The target is the ribosomal protein eL8/eL30/eS12/Gadd45 domain-containing protein from Bacillales.

Target sequence: MKADPFLTTLGLAVRARKVVSGEEAVLRAIRTGQAKLVILARDAGPNTGKAVRDKCRSYGVTLIEGPDRYALGTAIGKASRVALAVVETGFARLLLEHLARAREAEREAP

Starting minibinder sequence: SEEEERAVFGALESLYQLVKRVAEEGKASIDTASAMFATTVKLVMIAKELGFPEDKLSQAQDKAVEILLILEEAAERKRQ

Predicted starting complex, target first:
Amino acid sequence: MKADPFLTTLGLAVRARKVVSGEEAVLRAIRTGQAKLVILARDAGPNTGKAVRDKCRSYGVTLIEGPDRYALGTAIGKASRVALAVVETGFARLLLEHLARAREAEREAP
Amino acid sequence: SEEEERAVFGALESLYQLVKRVAEEGKASIDTASAMFATTVKLVMIAKELGFPEDKLSQAQDKAVEILLILEEAAERKRQ
Repeated sequence: MKADPFLTTLGLAVRARKVVSGEEAVLRAIRTGQAKLVILARDAGPNTGKAVRDKCRSYGVTLIEGPDRYALGTAIGKASRVALAVVETGFARLLLEHLARAREAEREAP
Repeated sequence: SEEEERAVFGALESLYQLVKRVAEEGKASIDTASAMFATTVKLVMIAKELGFPEDKLSQAQDKAVEILLILEEAAERKRQ
């Protein structure tokens, strides 16, 4: 079974209790300076997506697009989740590194 | 296999001891801490790819979390 470094790192962050999930919790984490990285499901509804994106921009919090809500939910041991916030700098940095590597690999492939 | 499990857990234990020592002495640069963080995650990925049984994978993940939290605490202290 192939391991995904992004999802592996996210799962470890959850085990360490450094991830909050759900729109309200994520928006609160952004406002309080706790959120170091926000992950938004690619199938987030337009209203939720706009609210989270606007808050991240307003507070200067890095936002990335993740997989769909069911894949995000599975990664954290839940049925589905639309928005997550990573509240720990080390985990956030490594997640971004894995994303950067994946995007580099995508650009080298057709 | 039991041999693969022994190797991965041995590596995790060695890394744990190194991380504790570096954190206690205050010697880690940001680059060194990042490398140790990444190495810890790679050992968990190796355990997954080698097909460790669920109980062994969970043990590796728990050890990895322990290592990563020590690294982050040490890095936070340096930033202050």

All the structures and binding effects described here come from a prediction model, and none was measured in a lab.

## Variant 1: E72→K

E72, on the binder's third helix, rests against the target's E88, pairing two negative charges. Would I regret ordering E72→K?

Prediction: Probably, as binding gets worse.

K72 still touches E88, but the binder's E76 now sits close to that target glutamate. The repulsion may simply have moved.

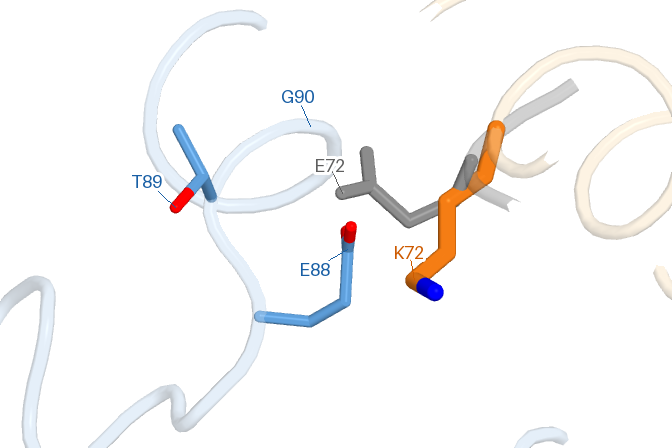
E72→K near target E88, T89 and G90, with the old side chain in gray, the new one in orange and target residues in blue. Dashes in these pictures mark polar contacts in a single prediction; a bond that most other predictions lack is treated as absent in the text.

## Variant 2: D62→Q

On helix 3, D62 forms a salt bridge with the target's R15. What should we expect from D62→Q?

Prediction: Probably unchanged binding.

Glutamine only grazes R15, so the salt bridge seems dispensable when a polar residue takes over. D62 stays.

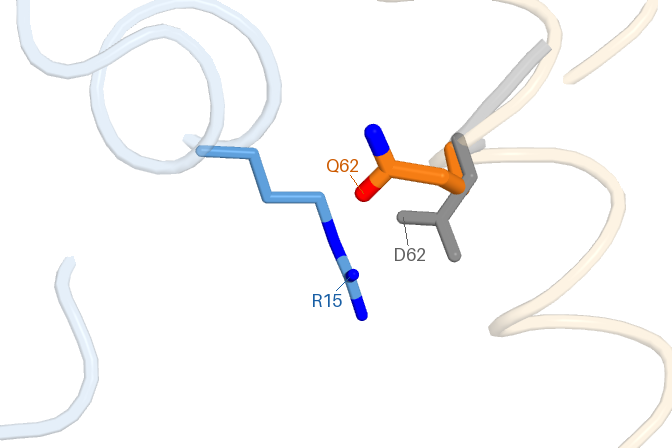
D62→Q beside target R15.

## Variant 3: D62→I

Is it true that D62→I, which replaces the same partner of target R15 with a hydrophobic residue, leaves binding unaffected?

Prediction: No, binding drops sharply.

Isoleucine also makes little contact with R15, and the binder shifts on the target. Since glutamine gives up the salt bridge harmlessly, the likelier problem is a greasy, β-branched side chain at a polar helical site.

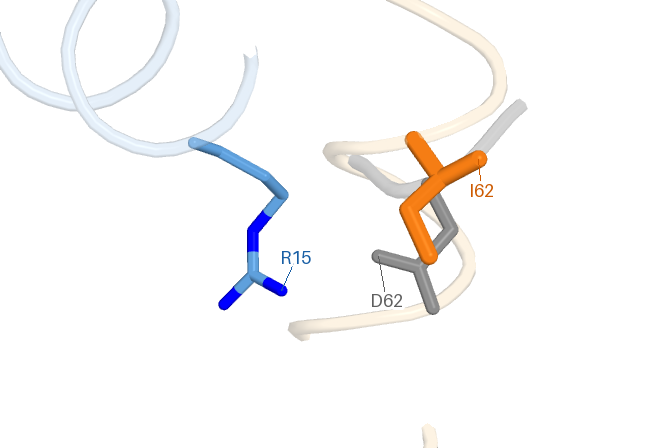
D62→I beside target R15.

## Variant 4: K48→L and V65→F

K48, on helix 2, touches target A3 and hydrogen-bonds to T8. V65, on helix 3, nestles against target L12, R15 and A16. With K48→L and V65→F, does the binder hold on more or less tightly than the best design so far?

Prediction: Far less tightly.

The model cannot place this binder with confidence. Phenylalanine may be too large for valine's space, though the change at 48 could also matter.

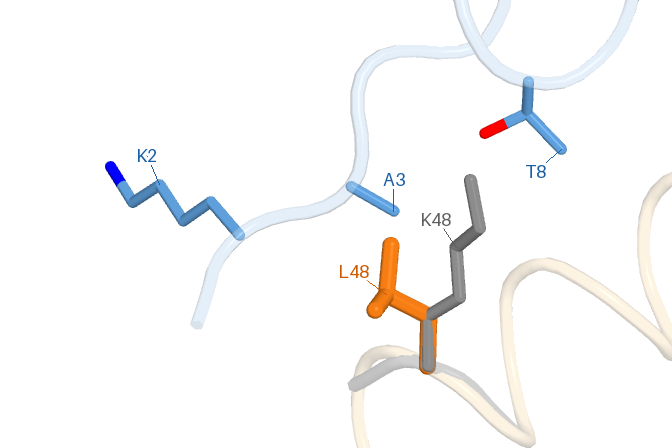
K48→L near target K2, A3 and T8, with the variant laid onto the earlier design's pose.

## Variant 5: K48→A and V65→K

K48→A trims the side chain that reaches target A3 and T8, while V65→K puts a positive charge where valine meets target L12, R15 and A16. Does this variant match, exceed or fall short of the best design so far?

Prediction: It falls far short.

The binder docks differently, and neither new residue keeps a consistent contact. Lysine may be repelled by target R15, but the two mutations' effects cannot be separated.

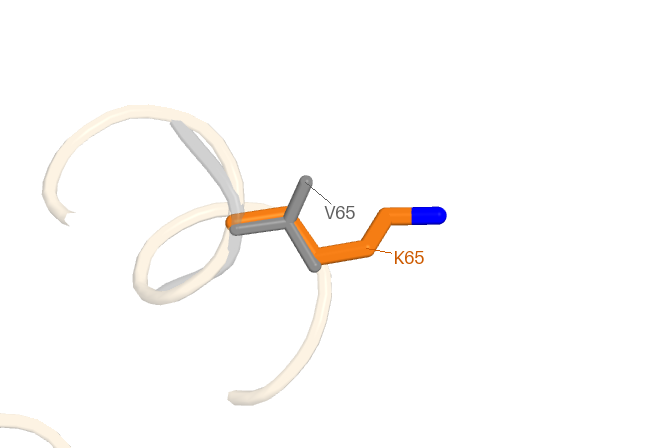
V65→K, with the earlier binder laid onto the variant's pose and no target residue close enough to draw.

## Variant 6: L69→D

L69, on helix 3, only brushes target A16 and K18. Would ordering L69→D cost me any binding?

Prediction: Not really, as binding is about the same.

D69 lies near the like-charged target E88, and binder L68 loses contact with target L12. Position 69 seems peripheral enough to absorb this, and the starting design remains the best so far.

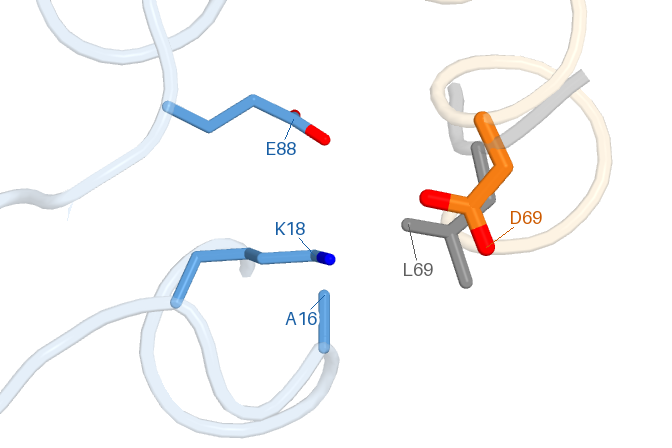
L69→D with target A16, K18 and E88.

## Variant 7: A38→H and E72→N

A38, on helix 2, hardly reaches target L94, and E72 sits against the negative target E88. What is the expected outcome of A38→H with E72→N?

Prediction: Probably improved binding.

H38 lies against target L94, H98 and R101 and hydrogen-bonds to E97 and R101. N72 hydrogen-bonds to target E88 and touches G90, while binder R79 gains contact with target R93. Histidine's longer reach and asparagine's neutral amide could each help, so neither gets sole credit. Both mutations are carried forward.

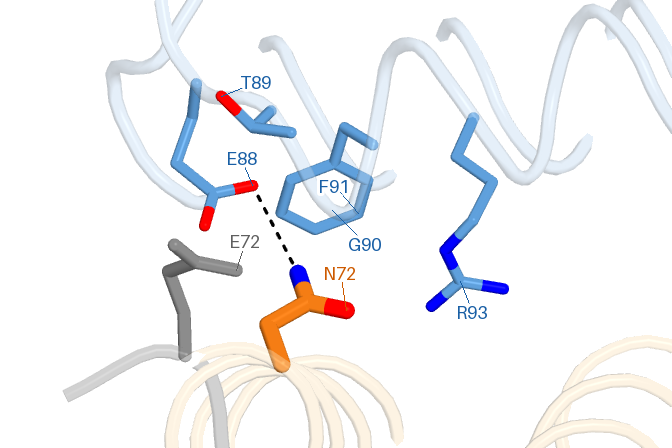
E72→N among target E88, T89, G90, F91 and R93.

## Variant 8: A33→L

A33, on helix 2, has no lasting contact with the target. Does that mean A33→L leaves binding unaffected?

Prediction: No, binding rises.

L33 makes no regular contact either, although binder E49 now touches target K2. The contacts do not readily explain the gain; leucine might steady the binder's own fold. The mutation is kept.

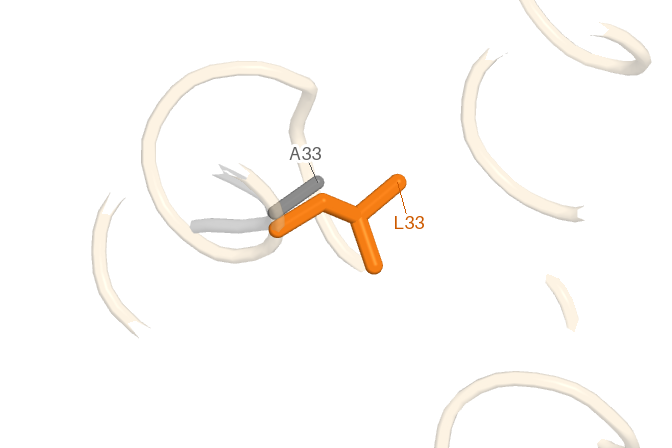
A33→L, with no target residue near enough to draw.

## Variant 9: E49→K

E49, on helix 2, lies against target K2 and A3 and hydrogen-bonds to the A3 backbone. Does the E49→K variant bind more or less tightly than the best design so far?

Prediction: About equally tightly.

K49 lets go of the target, binder K48 loses target A3 and T8, and binder F37 loses target F91. These contacts apparently contribute little. With nothing gained, E49 stays.

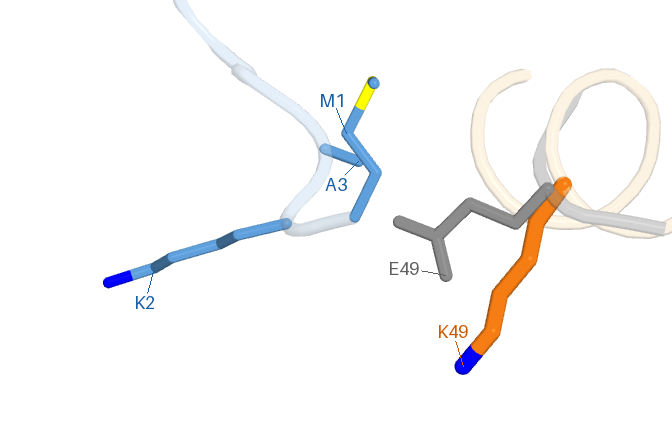
E49→K near target M1, K2 and A3.

## Variant 10: L68→M

L68, on helix 3, presses against target L12 and F91. Does L68→M retain, exceed or fall short of the binding of the best design so far?

Prediction: It retains it.

Methionine reaches the same residues, though binder E49 slips off target K2. A hydrophobic side chain of similar size seems to serve equally well, and L68 remains.

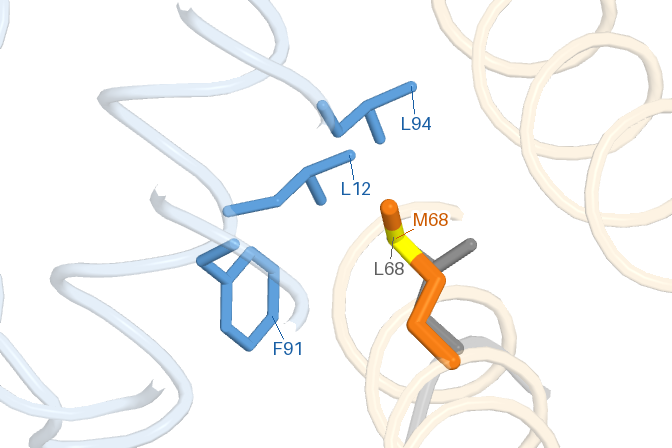
L68→M with target L12, F91 and L94.

## Variant 11: V41→H and E49→L

On helix 2, V41 now touches target T8, and E49 meets target K2 and A3. Would I regret ordering V41→H with E49→L?

Prediction: Probably, as binding gets much worse.

H41 contacts target P5, T8, T9, L94 and H98, hydrogen-bonding to T9, H98 and the P5 backbone. L49 touches only target A3. Elsewhere, some contacts form, but binder H38 loses target R101 and binder V44 loses target T8. Burying a larger, polar residue at 41 may cost more than its hydrogen bonds repay, although that mutation is not tested alone.

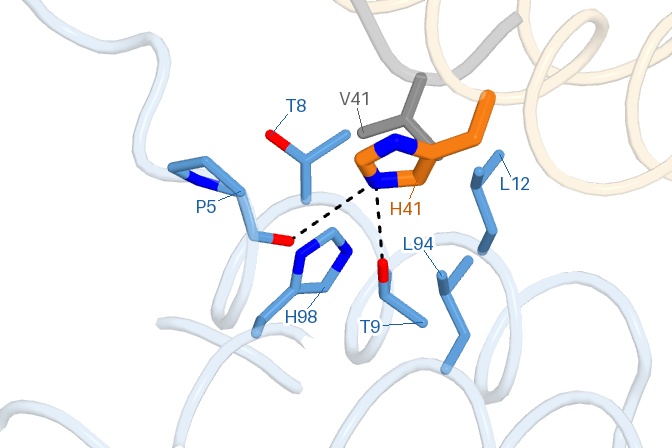
V41→H among target P5, T8, T9, L12, L94 and H98.

## Variant 12: F37→W and N72→Y

F37, on helix 2, rests on target F91 and L94, while N72 touches target G90 and hydrogen-bonds to E88. What should we expect from F37→W with N72→Y?

Prediction: Probably much weaker binding.

W37 meets target G90 and L94. Y72 spreads over target E88, T89 and G90 without the hydrogen bond, and binder R79 no longer leans on target R93. Two enlarged side chains around G90 may be more than this surface accommodates.

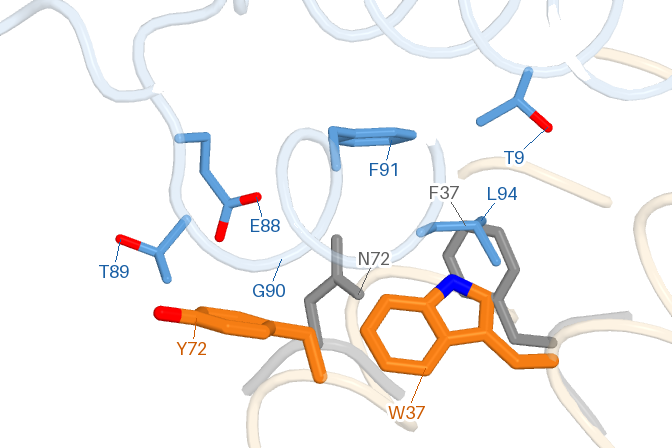
F37→W and N72→Y with target T9, E88, T89, G90, F91 and L94.

## Variant 13: M45→Y and E49→W

M45, on helix 2, covers target A3, P5 and T8, a turn away from where E49 meets target K2 and A3. Is it true that M45→Y with E49→W leaves binding unaffected?

Prediction: No, binding drops steeply.

Y45 keeps target A3 and P5 but misses T8, and W49 finds no stable partner. Binder H38, K48 and A64 also lose contacts, while V41 gains target L12. One or both rings may fit poorly against the target's N-terminal stretch.

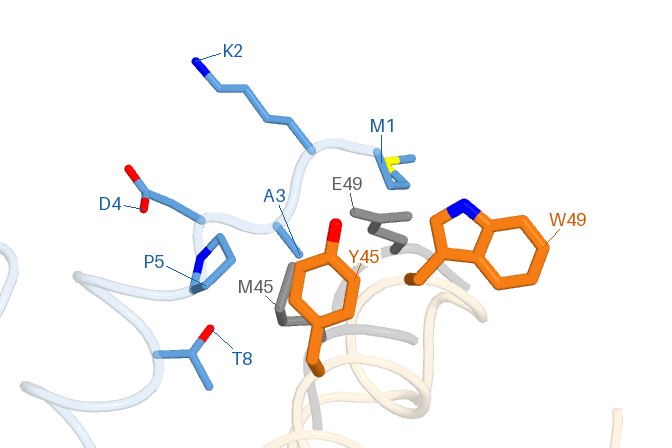
M45→Y and E49→W with target M1, K2, A3, D4, P5 and T8.

## Variant 14: V65→W

V65→W alone replaces the valine that sits against target L12, R15 and A16. Does this variant bind more or less tightly than the best design so far?

Prediction: Far less tightly.

No reliable docking emerges, so there are no new contacts to inspect. Together with the phenylalanine and lysine variants, this suggests that position 65 has room only for a compact side chain.

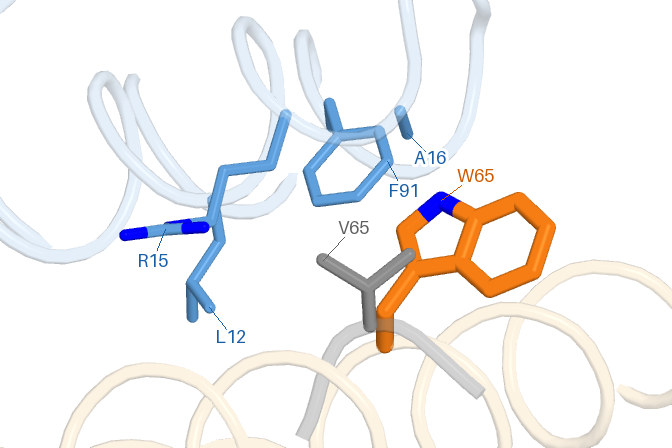
V65→W with target L12, R15, A16 and F91.

## Variant 15: F37→I

F37→I removes the aromatic ring that lies on target F91 and L94. Does the variant match, exceed or fall short of the best design so far?

Prediction: It exceeds it.

I37 touches only target L94, and binder V41 loses target T8, so added contacts cannot explain the gain. A smaller hydrophobic residue may let the helices settle together more comfortably. The mutation is carried forward.

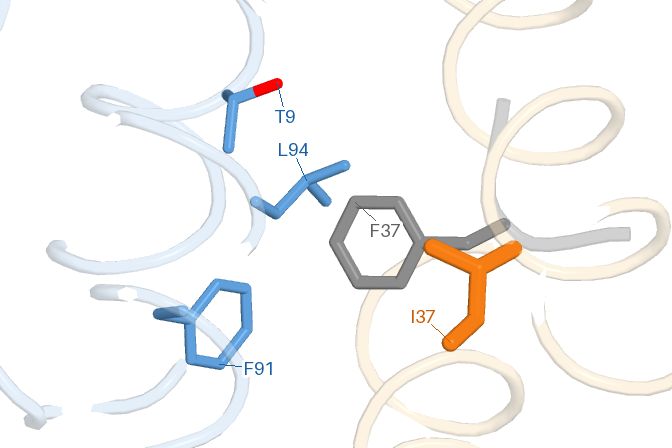
F37→I with target T9, F91 and L94.

## Variant 16: M45→F

M45 still spans target A3, P5 and T8. Is M45→F an order I would regret?

Prediction: Probably, as binding gets worse.

F45 touches target A3, D4 and P5 but, like tyrosine, misses T8. Binder E49 also loses target K2. Flexible methionine probably follows this surface better than a rigid ring, and it stays.

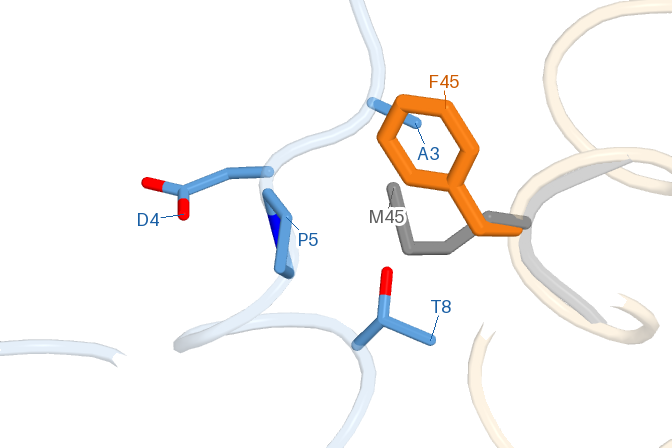
M45→F with target A3, D4, P5 and T8.

## Variant 17: A7→R

A7, on helix 1, makes no consistent contact with the target. What is the expected outcome of A7→R?

Prediction: Probably unchanged binding.

Arginine finds no partner on the target either, presumably because it is too far from the interface. The mutation is not kept.

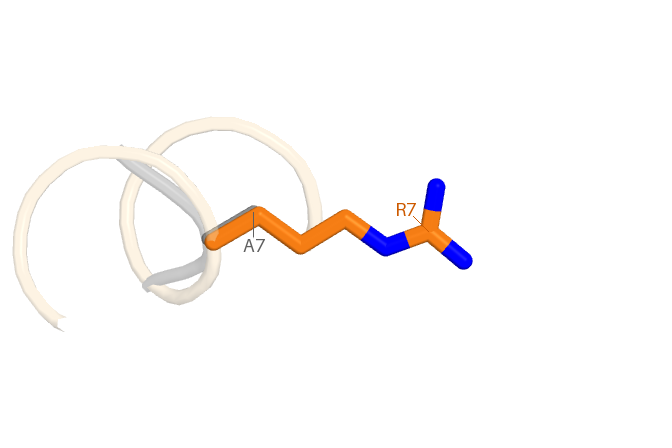
A7→R, with no target residue within drawing range.

## The overall best design

The best design carries A33→L, F37→I, A38→H and E72→N. It is predicted to bind far better than the start, with a confidently modelled interface.

Final sequence: SEEEERAVFGALESLYQLVKRVAEEGKASIDTLSAMIHTTVKLVMIAKELGFPEDKLSQAQDKAVEILLILNEAAERKRQ

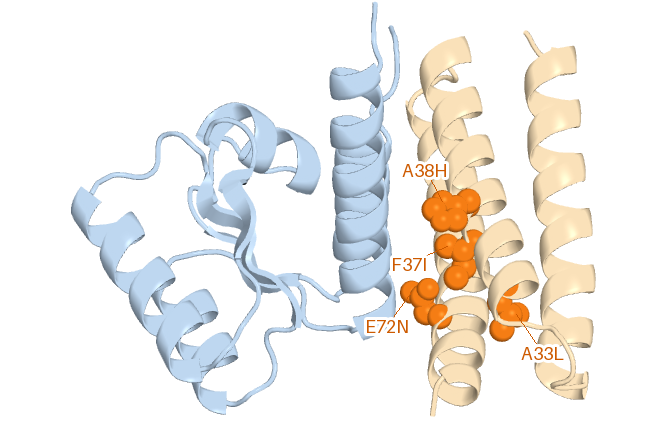
The final complex, with the target in pale blue, the binder in pale orange and side chains that differ from the start as orange spheres.

## What this target wants

The predictions favor moderately sized hydrophobic side chains along binder helices 2 and 3. I37 meets target L94, V44 meets target T8 and L12, and the flexible M45 covers target A3, P5 and T8. The compact V65 fits against target L12, R15 and A16, while leucine or methionine at 68 serves for target L12 and F91.

Around that core, they favor polar residues. Binder S58, Q61 and D62 surround target R15, with glutamine an acceptable substitute at 62. Histidine at 38 and asparagine at 72 help as a pair: in the final model, H38 hydrogen-bonds to target E97 and R101, and N72 rests on target G90. Binder E76 forms a salt bridge with target R93. Leucine is favored over alanine at 33 despite lying off the interface, while 7, 49 and 69 tolerate the single mutations tried.

The predictions argue against tryptophan at 65, isoleucine at 62, phenylalanine at 45 and lysine at 72. Paired mutations also cast suspicion on histidine at 41 and on other bulky residues at 37, 45, 65 and 72. Overall, they favor side chains that fit the available space over those that simply touch more of the target.